Interviewer: The target is a dehydratase, with this sequence: MTIFSSVDHLKESKGIDLGRTRPVTVSQTRINDFAAVTEDEQWIHVDPERAAEGPFGTTIAHGFLTLSLAGPFLLELLQVDGVSASINYGLNRVRFPSTVPSGSVLHGEGRLIDVVERVEAVDAIVELSIFAVGSTRPACVAESVIRLVL

The starting minibinder is: SAAGEFAAVLAEYRPGDEEKRQRMIEILENATPEEVEDIFRAVFVLAFGDEEGNVDEDQLERVLANARYRREEKGLTAEGMVEHALAIAAQ

Predicted complex (target, then binder):
């Protein structure tokens, strides 16, 4: 968690490591709930018996489930005092370099890669990498745009 | 190559496209074991590769070993292999 006392402090901190989040377990129950609410109930996510004989040997989380953790992870990684709002403005790019097997324990790591001036706002550009324990490559890499309204 | 052609068909595939599905089955039916491995590697790179084509090599090897096991020991057919490839691409 990194807390910036002001937008000016944030502007001076381009390139800083924002640290890592607390872990989150991606249980089969969580995967099933995500599948139901997003209407993506493909067998690779929700059918453990079929998935055991599938290409991954187990069920896996949806890539978008992993990405959905970006919200709480970014809130944990970056807090800026003195702003009127913090808006999840969007993502510039997202990649899913590896799968997330059911039961995986994930954490986020953040780096502040840019701070961009806007009219009455500043955009913090954060590179978020989400890792499963035991993997050397991230399960998700997202370049996030956090709009801080002045 | 068989891998190149398979990957091209898969990249344009949409659910319900029986012609592309049958083409993928045909490619796998005519493929040597080495070509099947190359196909699965290409599908994995398509699904998981970064901008330079790099992948998690440990995960790739696990996927390839599982596919080999299923073909050799469990009777996975060409149609079944297409289902595995589609599952990898749909992750």
């Amino acid at each position: 968690m990194t807390i910036f006392s002001s937008v000016d402090h944030l502007k001076e901190s381009k390139g800083i490591d924002l640290g890592r989040t607390r872990p989150v377990t991606v249980s089969q129950t969580r995967i099933n709930d995500f599948a139901a609410v997003t209407e993506d109930e493909q067998w690779i996510h929700v059918d453990p018996e079929r998935a055991a004989e599938g290409p991954f040997g187990t069920t896996i989380a949806h890539g978008f489930l992993t990405l959905s953790l970006a919200g709480p992870f970014l809130l944990e990684l970056l807090q800026v005092d003195g702003v009127s709002a913090s808006i999840n403005y969007g993502l510039n790019r997202v990649r899913f370099p590896s799968t997330v097997p059911s039961g995986s324990v994930l954490h986020g790591e953040g780096r502040l890669i840019d701070v961009v001036e806007r009219v009455e706002a500043v955009d913090a550009i954060v590179e978020l990498s989400i890792f499963a324990v035991g993997s050397t490559r991230p399960a998700c890499v997202a370049e996030s745009v956090i709009r801080l309204v002045l | 190559s068989a891998a190149g052609e398979f990957a091209a068909v898969l990249a344009e595939y949409r659910p319900g496209d029986e012609e592309k599905r049958q083409r993928m089955i045909e490619i796998l039916e005519n493929a040597t074991p080495e070509e099947v491995e190359d196909i699965f590697r290409a599908v994995f790179v398509l699904a998981f590769g970064d901008e330079e084509g790099n992948v998690d090599e440990d995960q790739l090897e696990r996927v390839l070993a599982n596919a080999r096991y299923r073909r050799e020991e469990k009777g996975l057919t060409a149609e079944g292999m297409v289902e595995h490839a589609l599952a990898i691409a749909a992750q």

Designer: All the structures and binding effects here are computed, not measured.

Interviewer: What's the verdict on the binder mutations E51->D and E83->K?

Designer: Unfavourable, with weaker binding predicted. The shorter D51 keeps its loop's salt bridge to the target's R93, while K83, in helix 5, loses a faint contact with the target's W43. These small shifts don't explain the drop. The starting design stays.

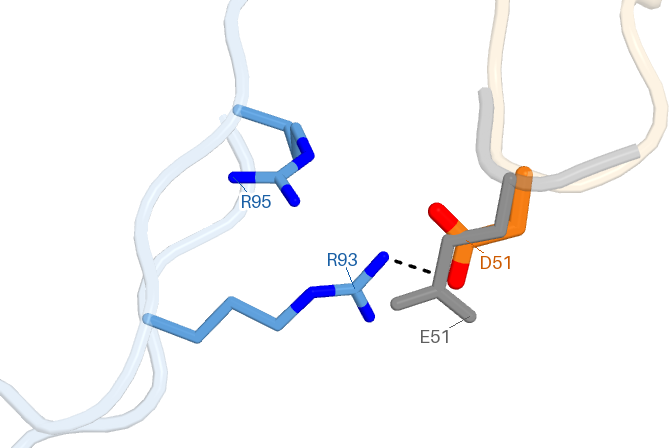
E51->D beside target residues R93 and R95, with the old side chain gray, the new one orange and the target's residues blue. Dashes in these pictures mark polar contacts in a single prediction; only those that persist from model to model count as bonds in the text.

Interviewer: State whether A47->L with F48->W is favourable or unfavourable for binding.

Designer: Strongly unfavourable in the prediction. In helix 3, F48 rests against the target's F56, S98 and T99, while A47 makes no lasting contact. With both enlarged, the binder can't be placed reliably, so there are no new contacts to show which mutation is responsible.

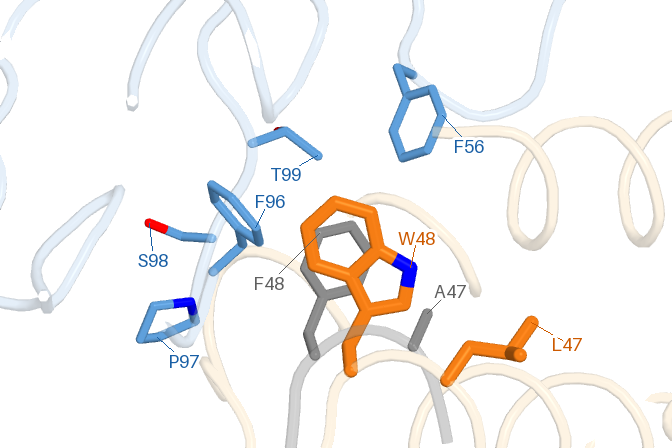
F48->W and A47->L, with target residues F56 and F96 to T99.

Interviewer: Would the variant with D50->G and I88->R be predicted to bind less well than the best design so far?

Designer: Yes, much weaker binding is predicted, and no convincing bound arrangement emerges. The binder's loop residue D50 has no regular partner, but I88, in helix 5, lies against the target's P55 and F56. A charged arginine may suit that nonpolar patch poorly, though glycine could also loosen the loop.

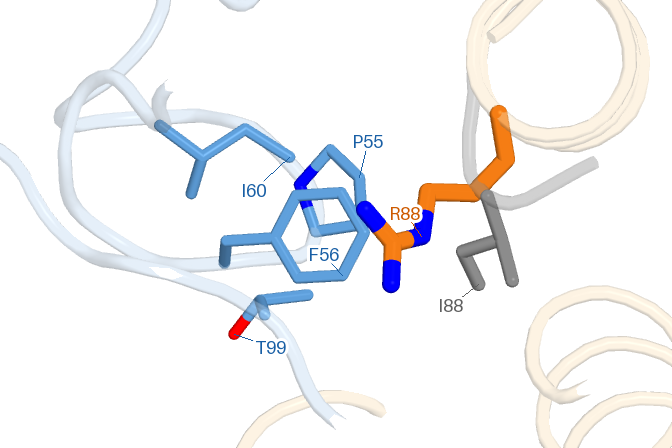
I88->R laid onto the earlier design's pose, with target residues P55, F56, I60 and T99.

Interviewer: Assuming a variant with D50->E and H84->L were built, would it beat the best design so far?

Designer: Probably not; they're predicted to be even. The longer E50 reaches the target's R95 for a salt bridge and leans on its P97. In helix 5, however, H84 sits against the target's G54 and P55, whereas L84 only grazes P55. The binder's R70 also lets go of the target's A52 and E53. Gains and losses may cancel, and neither mutation is kept.

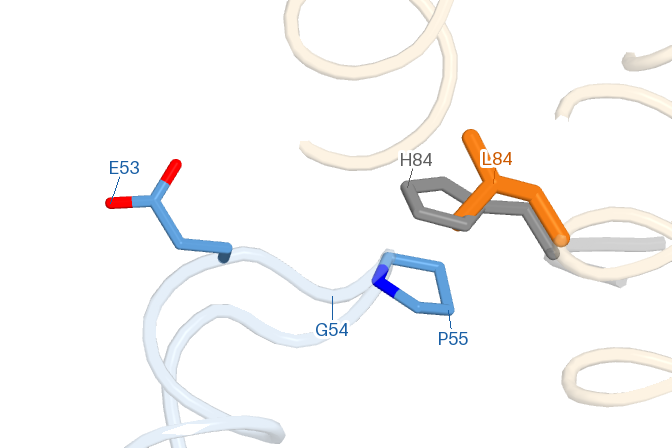
H84->L, with target residues E53, G54 and P55.

Interviewer: What's the verdict on N66->R with H84->W?

Designer: Favourable: predicted binding improves, and both mutations carry forward. In helix 4, N66's hydrogen bond to the target's G54 backbone gives way to light contacts from R66 along that target loop. W84 keeps histidine's place against the target's G54 and P55, and the binder's V63 now reaches P55 too, although its A87 loses that contact. A broad ring plausibly suits the exposed glycine and proline, but I can't credit either mutation alone.

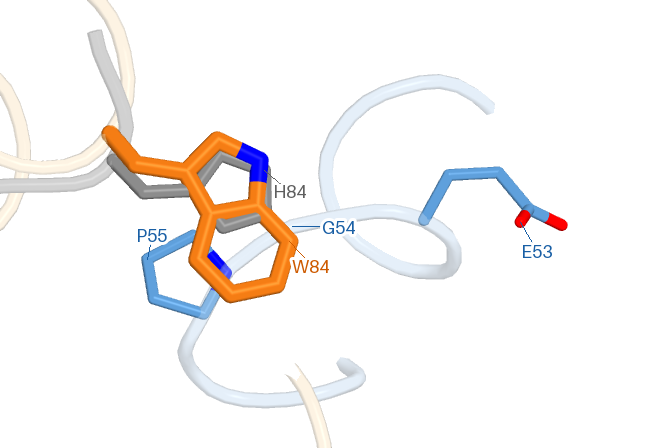
H84->W, with target residues E53, G54 and P55.

Interviewer: Is E51->Q with R70->K favourable or unfavourable?

Designer: Neither; it looks neutral in the prediction, so neither is kept. Uncharged Q51 loses the salt bridge to the target's R93. In helix 4, K70 retains arginine's salt bridge to the target's E53, without its packing or backbone hydrogen bond. The binder's R66 settles against the target's F56, which may compensate.

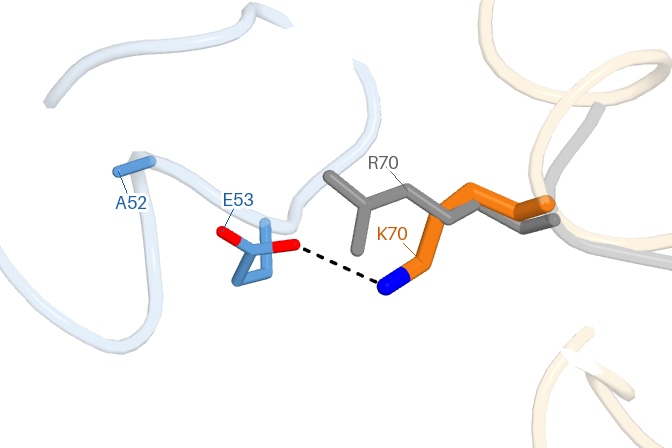
R70->K, with target residues A52 and E53.

Interviewer: Would weaker binding be expected from Q59->D with R66->V?

Designer: Yes, weaker binding is predicted. Q59, in helix 4, lies against the target's S98 and hydrogen-bonds to its T99; D59 does neither. Where R66 skims the target's A52 and G54 to G57, V66 brushes only G54. The binder's V63 also loses the target's P55. Both replacements may simply be too short.

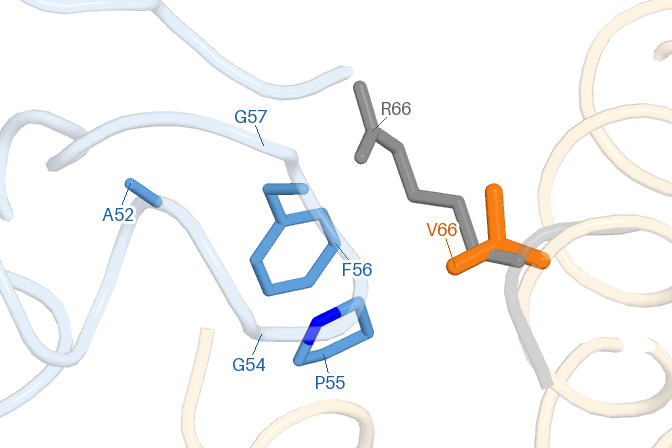
R66->V, with target residues A52 and G54 to G57.

Interviewer: If a variant with Q59->S and I88->A were built, would it beat the best design so far?

Designer: Probably not; it's expected to fall short. S59 gives up glutamine's contacts with the target's S98 and T99. A88 just grazes the target's F56, where isoleucine fits against both P55 and F56. Trimming these side chains probably leaves gaps, though their separate costs are unclear.

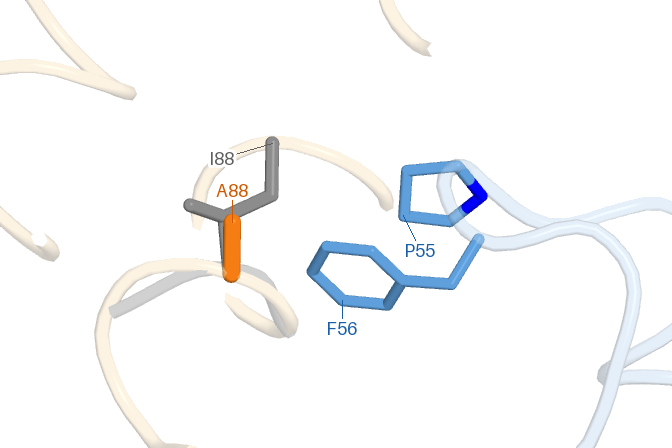
I88->A, with target residues P55 and F56.

Interviewer: What's the verdict on F48->W with E83->D?

Designer: Neutral. Predicted binding is about the same, so neither is adopted. W48 keeps the target's F56, S98 and T99, exchanging P97 for F96. D83 still brushes the target's R50 but no longer its W43. Position 48 appears to accept another aromatic ring, which casts suspicion on A47->L in the earlier pairing, although the surrounding design has changed since.

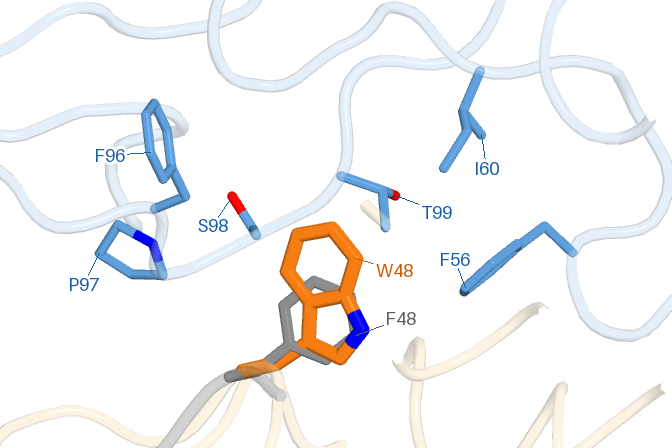
F48->W, with target residues F56, I60 and F96 to T99.

Interviewer: State whether D58->E with Q59->L is favourable or unfavourable.

Designer: Favourable, as predicted binding goes, and this becomes the best design so far. Position 58, in helix 4, has no steady partner either way. L59 trades glutamine's hydrogen bond for light contact with the target's F56, S98 and T99. New hydrogen bonds join the binder's D56 to the target's S98, and its R66 to the target's A52 and G54 backbone, though I88 slips off the target's F56. Leucine may help its neighbours settle, but its effect isn't separated from E58's.

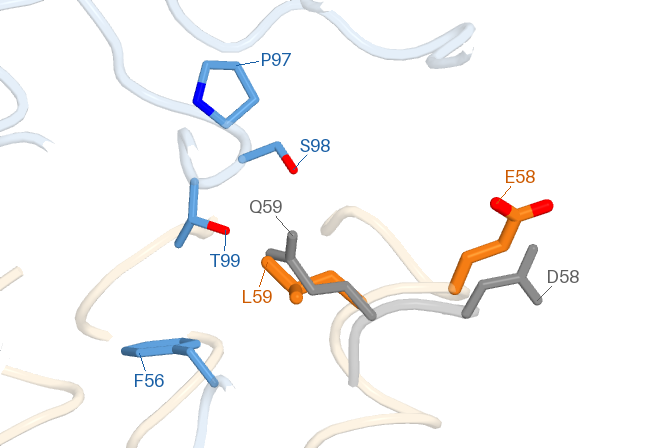
Q59->L and D58->E, with target residues F56, P97, S98 and T99.

Interviewer: Would the variant with F48->I and A87->L be predicted to bind less well?

Designer: Yes, weaker binding is expected. I48 loses the ring's close fit against the target's F56, S98 and T99, only skimming F96, P97 and R137. In helix 5, A87 meets the target's W43 and P55, whereas L87 meets Q42 and W43, and the binder's I88 loses P55 too. Either the missing ring or the added bulk could be responsible.

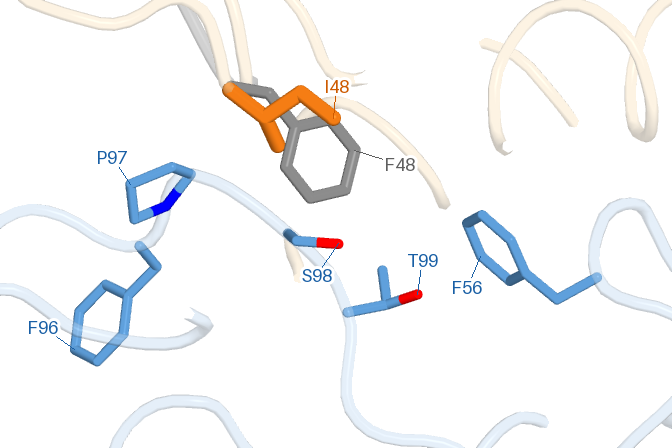
F48->I, with target residues F56 and F96 to T99.

Interviewer: Assuming F48->R and R70->A were built in, would that beat the best design so far?

Designer: Probably not; it's predicted to fall far short, with no dependable placement on the target. Arginine puts a charge where F48 meets the target's F56, and alanine can't make R70's salt bridge or hydrogen bond to the target's E53. I suspect the lost ring, but can't separate the two.

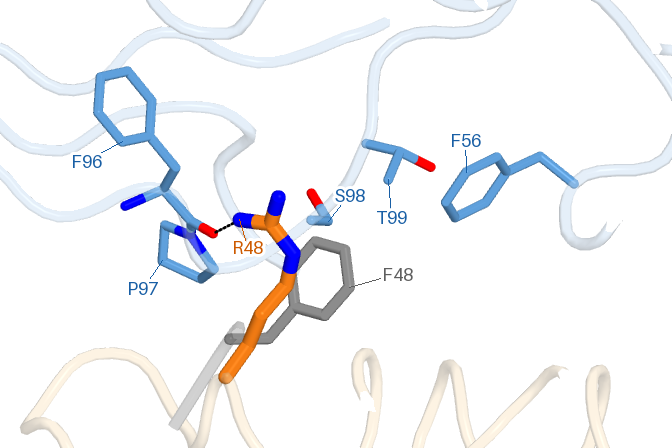
F48->R, with target residues F56 and F96 to T99.

Interviewer: What's the verdict on E51->N with A87->L?

Designer: Unfavourable, with weaker binding predicted. N51 loses the salt bridge to the target's R93 and merely brushes its R95. L87 again exchanges the target's P55 for Q42 while keeping W43. Since losing that bridge is tolerated in the E51->Q variant, bulk at 87 seems the likelier cause.

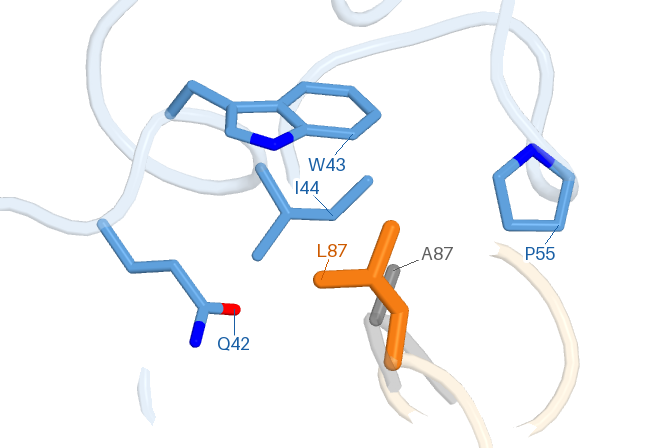
A87->L, with target residues Q42, W43, I44 and P55.

Interviewer: Is F48->A with D56->K favourable or unfavourable?

Designer: Very unfavourable in the prediction, which finds no trustworthy complex. Alanine removes the ring that meets the target's F56, S98 and T99. The binder's loop residue D56 hydrogen-bonds to the target's S98 and lies against its R137, which might repel a lysine. Both mutations could contribute.

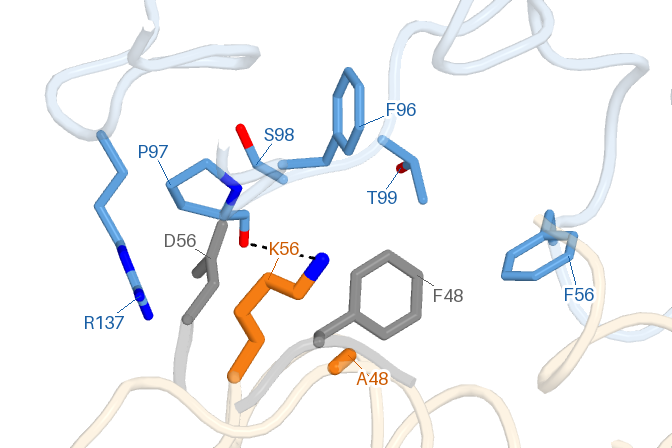
D56->K and F48->A, with target residues F56, F96 to T99 and R137.

Interviewer: Would weaker binding be expected from V63->W with Q91->Y?

Designer: Yes, far weaker binding is predicted. V63, in helix 4, nestles against the target's P55 and F56; W63 keeps only P55. At the binder's end, Y91 replaces glutamine's scattered light contacts with packing against the target's I60 and T99. Other contacts appear too, but the binder's F48 loses the target's S98. The large rings may disturb the central fit.

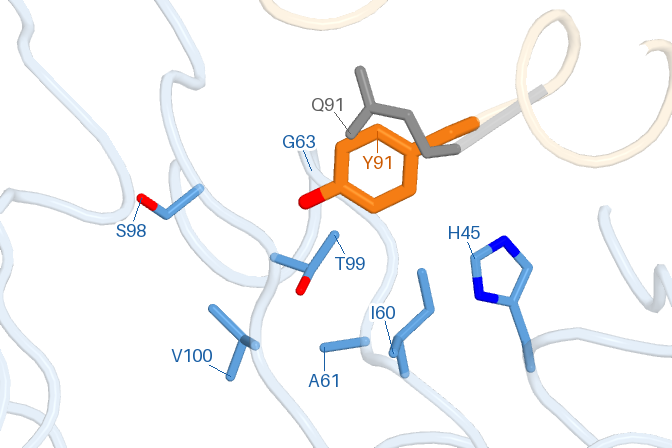
Q91->Y, with target residues including H45, I60, G63 and T99.

Interviewer: If a variant with V63->Q and E83->S were built, would it beat the best design so far?

Designer: Probably not; predicted binding is much weaker. Q63 also keeps the target's P55 but loses F56. S83 drops the salt bridge that E83 now makes to the target's R50, and the binder's D56 loses its hydrogen bond to the target's S98. Both variants at 63 suggest a compact nonpolar residue fits best, though neither isolates it.

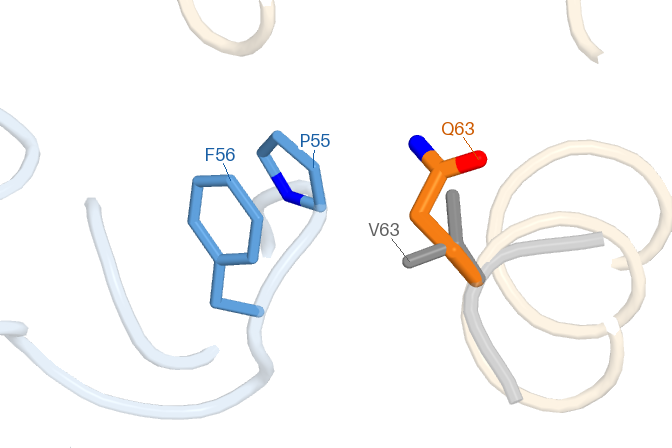
V63->Q, with target residues P55 and F56.

Interviewer: What's the verdict on V55->E with A87->Y?

Designer: Unfavourable, with much weaker binding predicted. The binder's loop position 55 grazes the target's R137 either way. Y87 adds a hydrogen bond to the target's W43 but loses its P55. With further contacts gained elsewhere, the interface doesn't explain so large a drop, though it fits the pattern of larger residues faring poorly at 87.

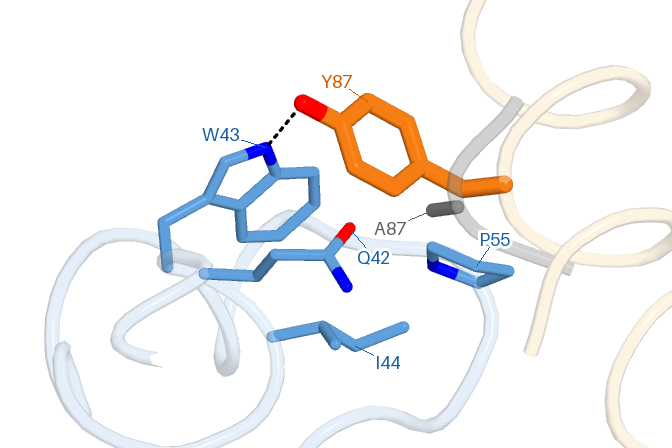
A87->Y, with target residues Q42, W43, I44 and P55.

Interviewer: State whether R70->F with V82->L is favourable or unfavourable.

Designer: Favourable: predicted binding improves, and both are kept. F70 still lies against the target's E53, without arginine's salt bridge or hydrogen bond. Position 82, in helix 5, has no lasting target contact before or after, while the binder's E51 gains a salt bridge to the target's R95. The ring may cover E53's nonpolar stem, or leucine may steady the helix, since it is a better helix former than valine.

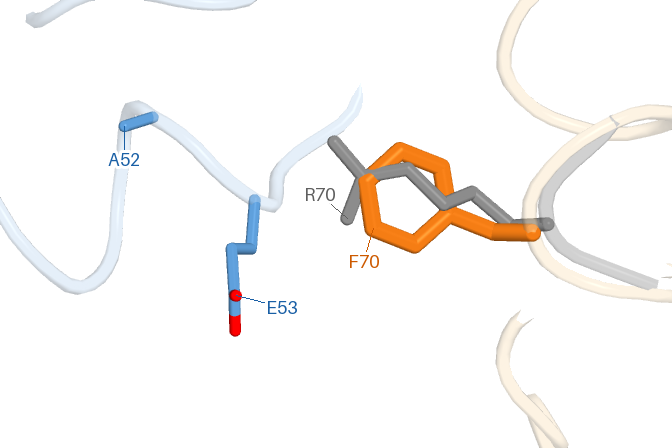
R70->F, with target residues A52 and E53.

Interviewer: Which design is best overall?

Designer: That one, carrying D58->E, Q59->L, N66->R, R70->F, V82->L and H84->W. It is predicted to bind far better than the start, with a confidently modelled interface.

Its sequence is: SAAGEFAAVLAEYRPGDEEKRQRMIEILENATPEEVEDIFRAVFVLAFGDEEGNVDEELLERVLARARYFREEKGLTAEGMLEWALAIAAQ

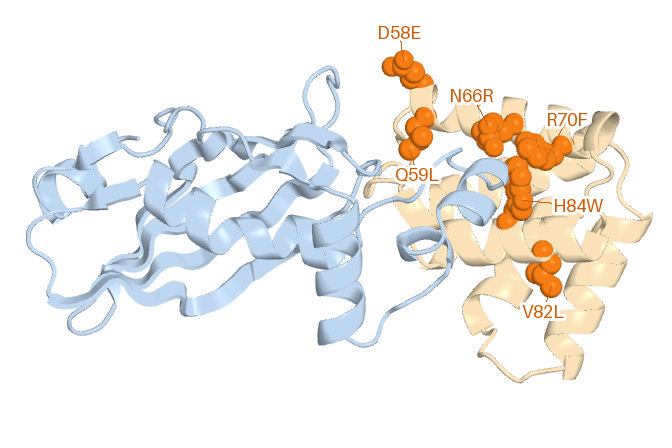
The whole final complex, with the target pale blue, the binder pale orange and side chains that differ from the start as orange spheres.

Interviewer: What does this target want from a binder?

Designer: The predictions favour a close, largely nonpolar fit against the target's A52 to F56 and P97 to T99. On the binder, that means an aromatic ring at 48, compact valine at 63, small alanine at 87 and a substantial nonpolar residue such as isoleucine at 88. The improved designs add leucine at 59, aromatic rings at 70 and 84, and an arginine at 66 long enough to hydrogen-bond to the target's backbone. Nearby, the binder's acidic E51 pairs with the target's R93 and R95, though that charge seems dispensable, and its D56 meets the target's S98 and R137.

Because the mutations come in pairs, these preferences are inferences. The predictions argue against removing the ring at 48, shortening 59, making 63 bulky or polar, enlarging 87, and shrinking or charging 88. They also caution against chasing hydrogen bonds or salt bridges at the expense of the fit around the target's P55 and F56.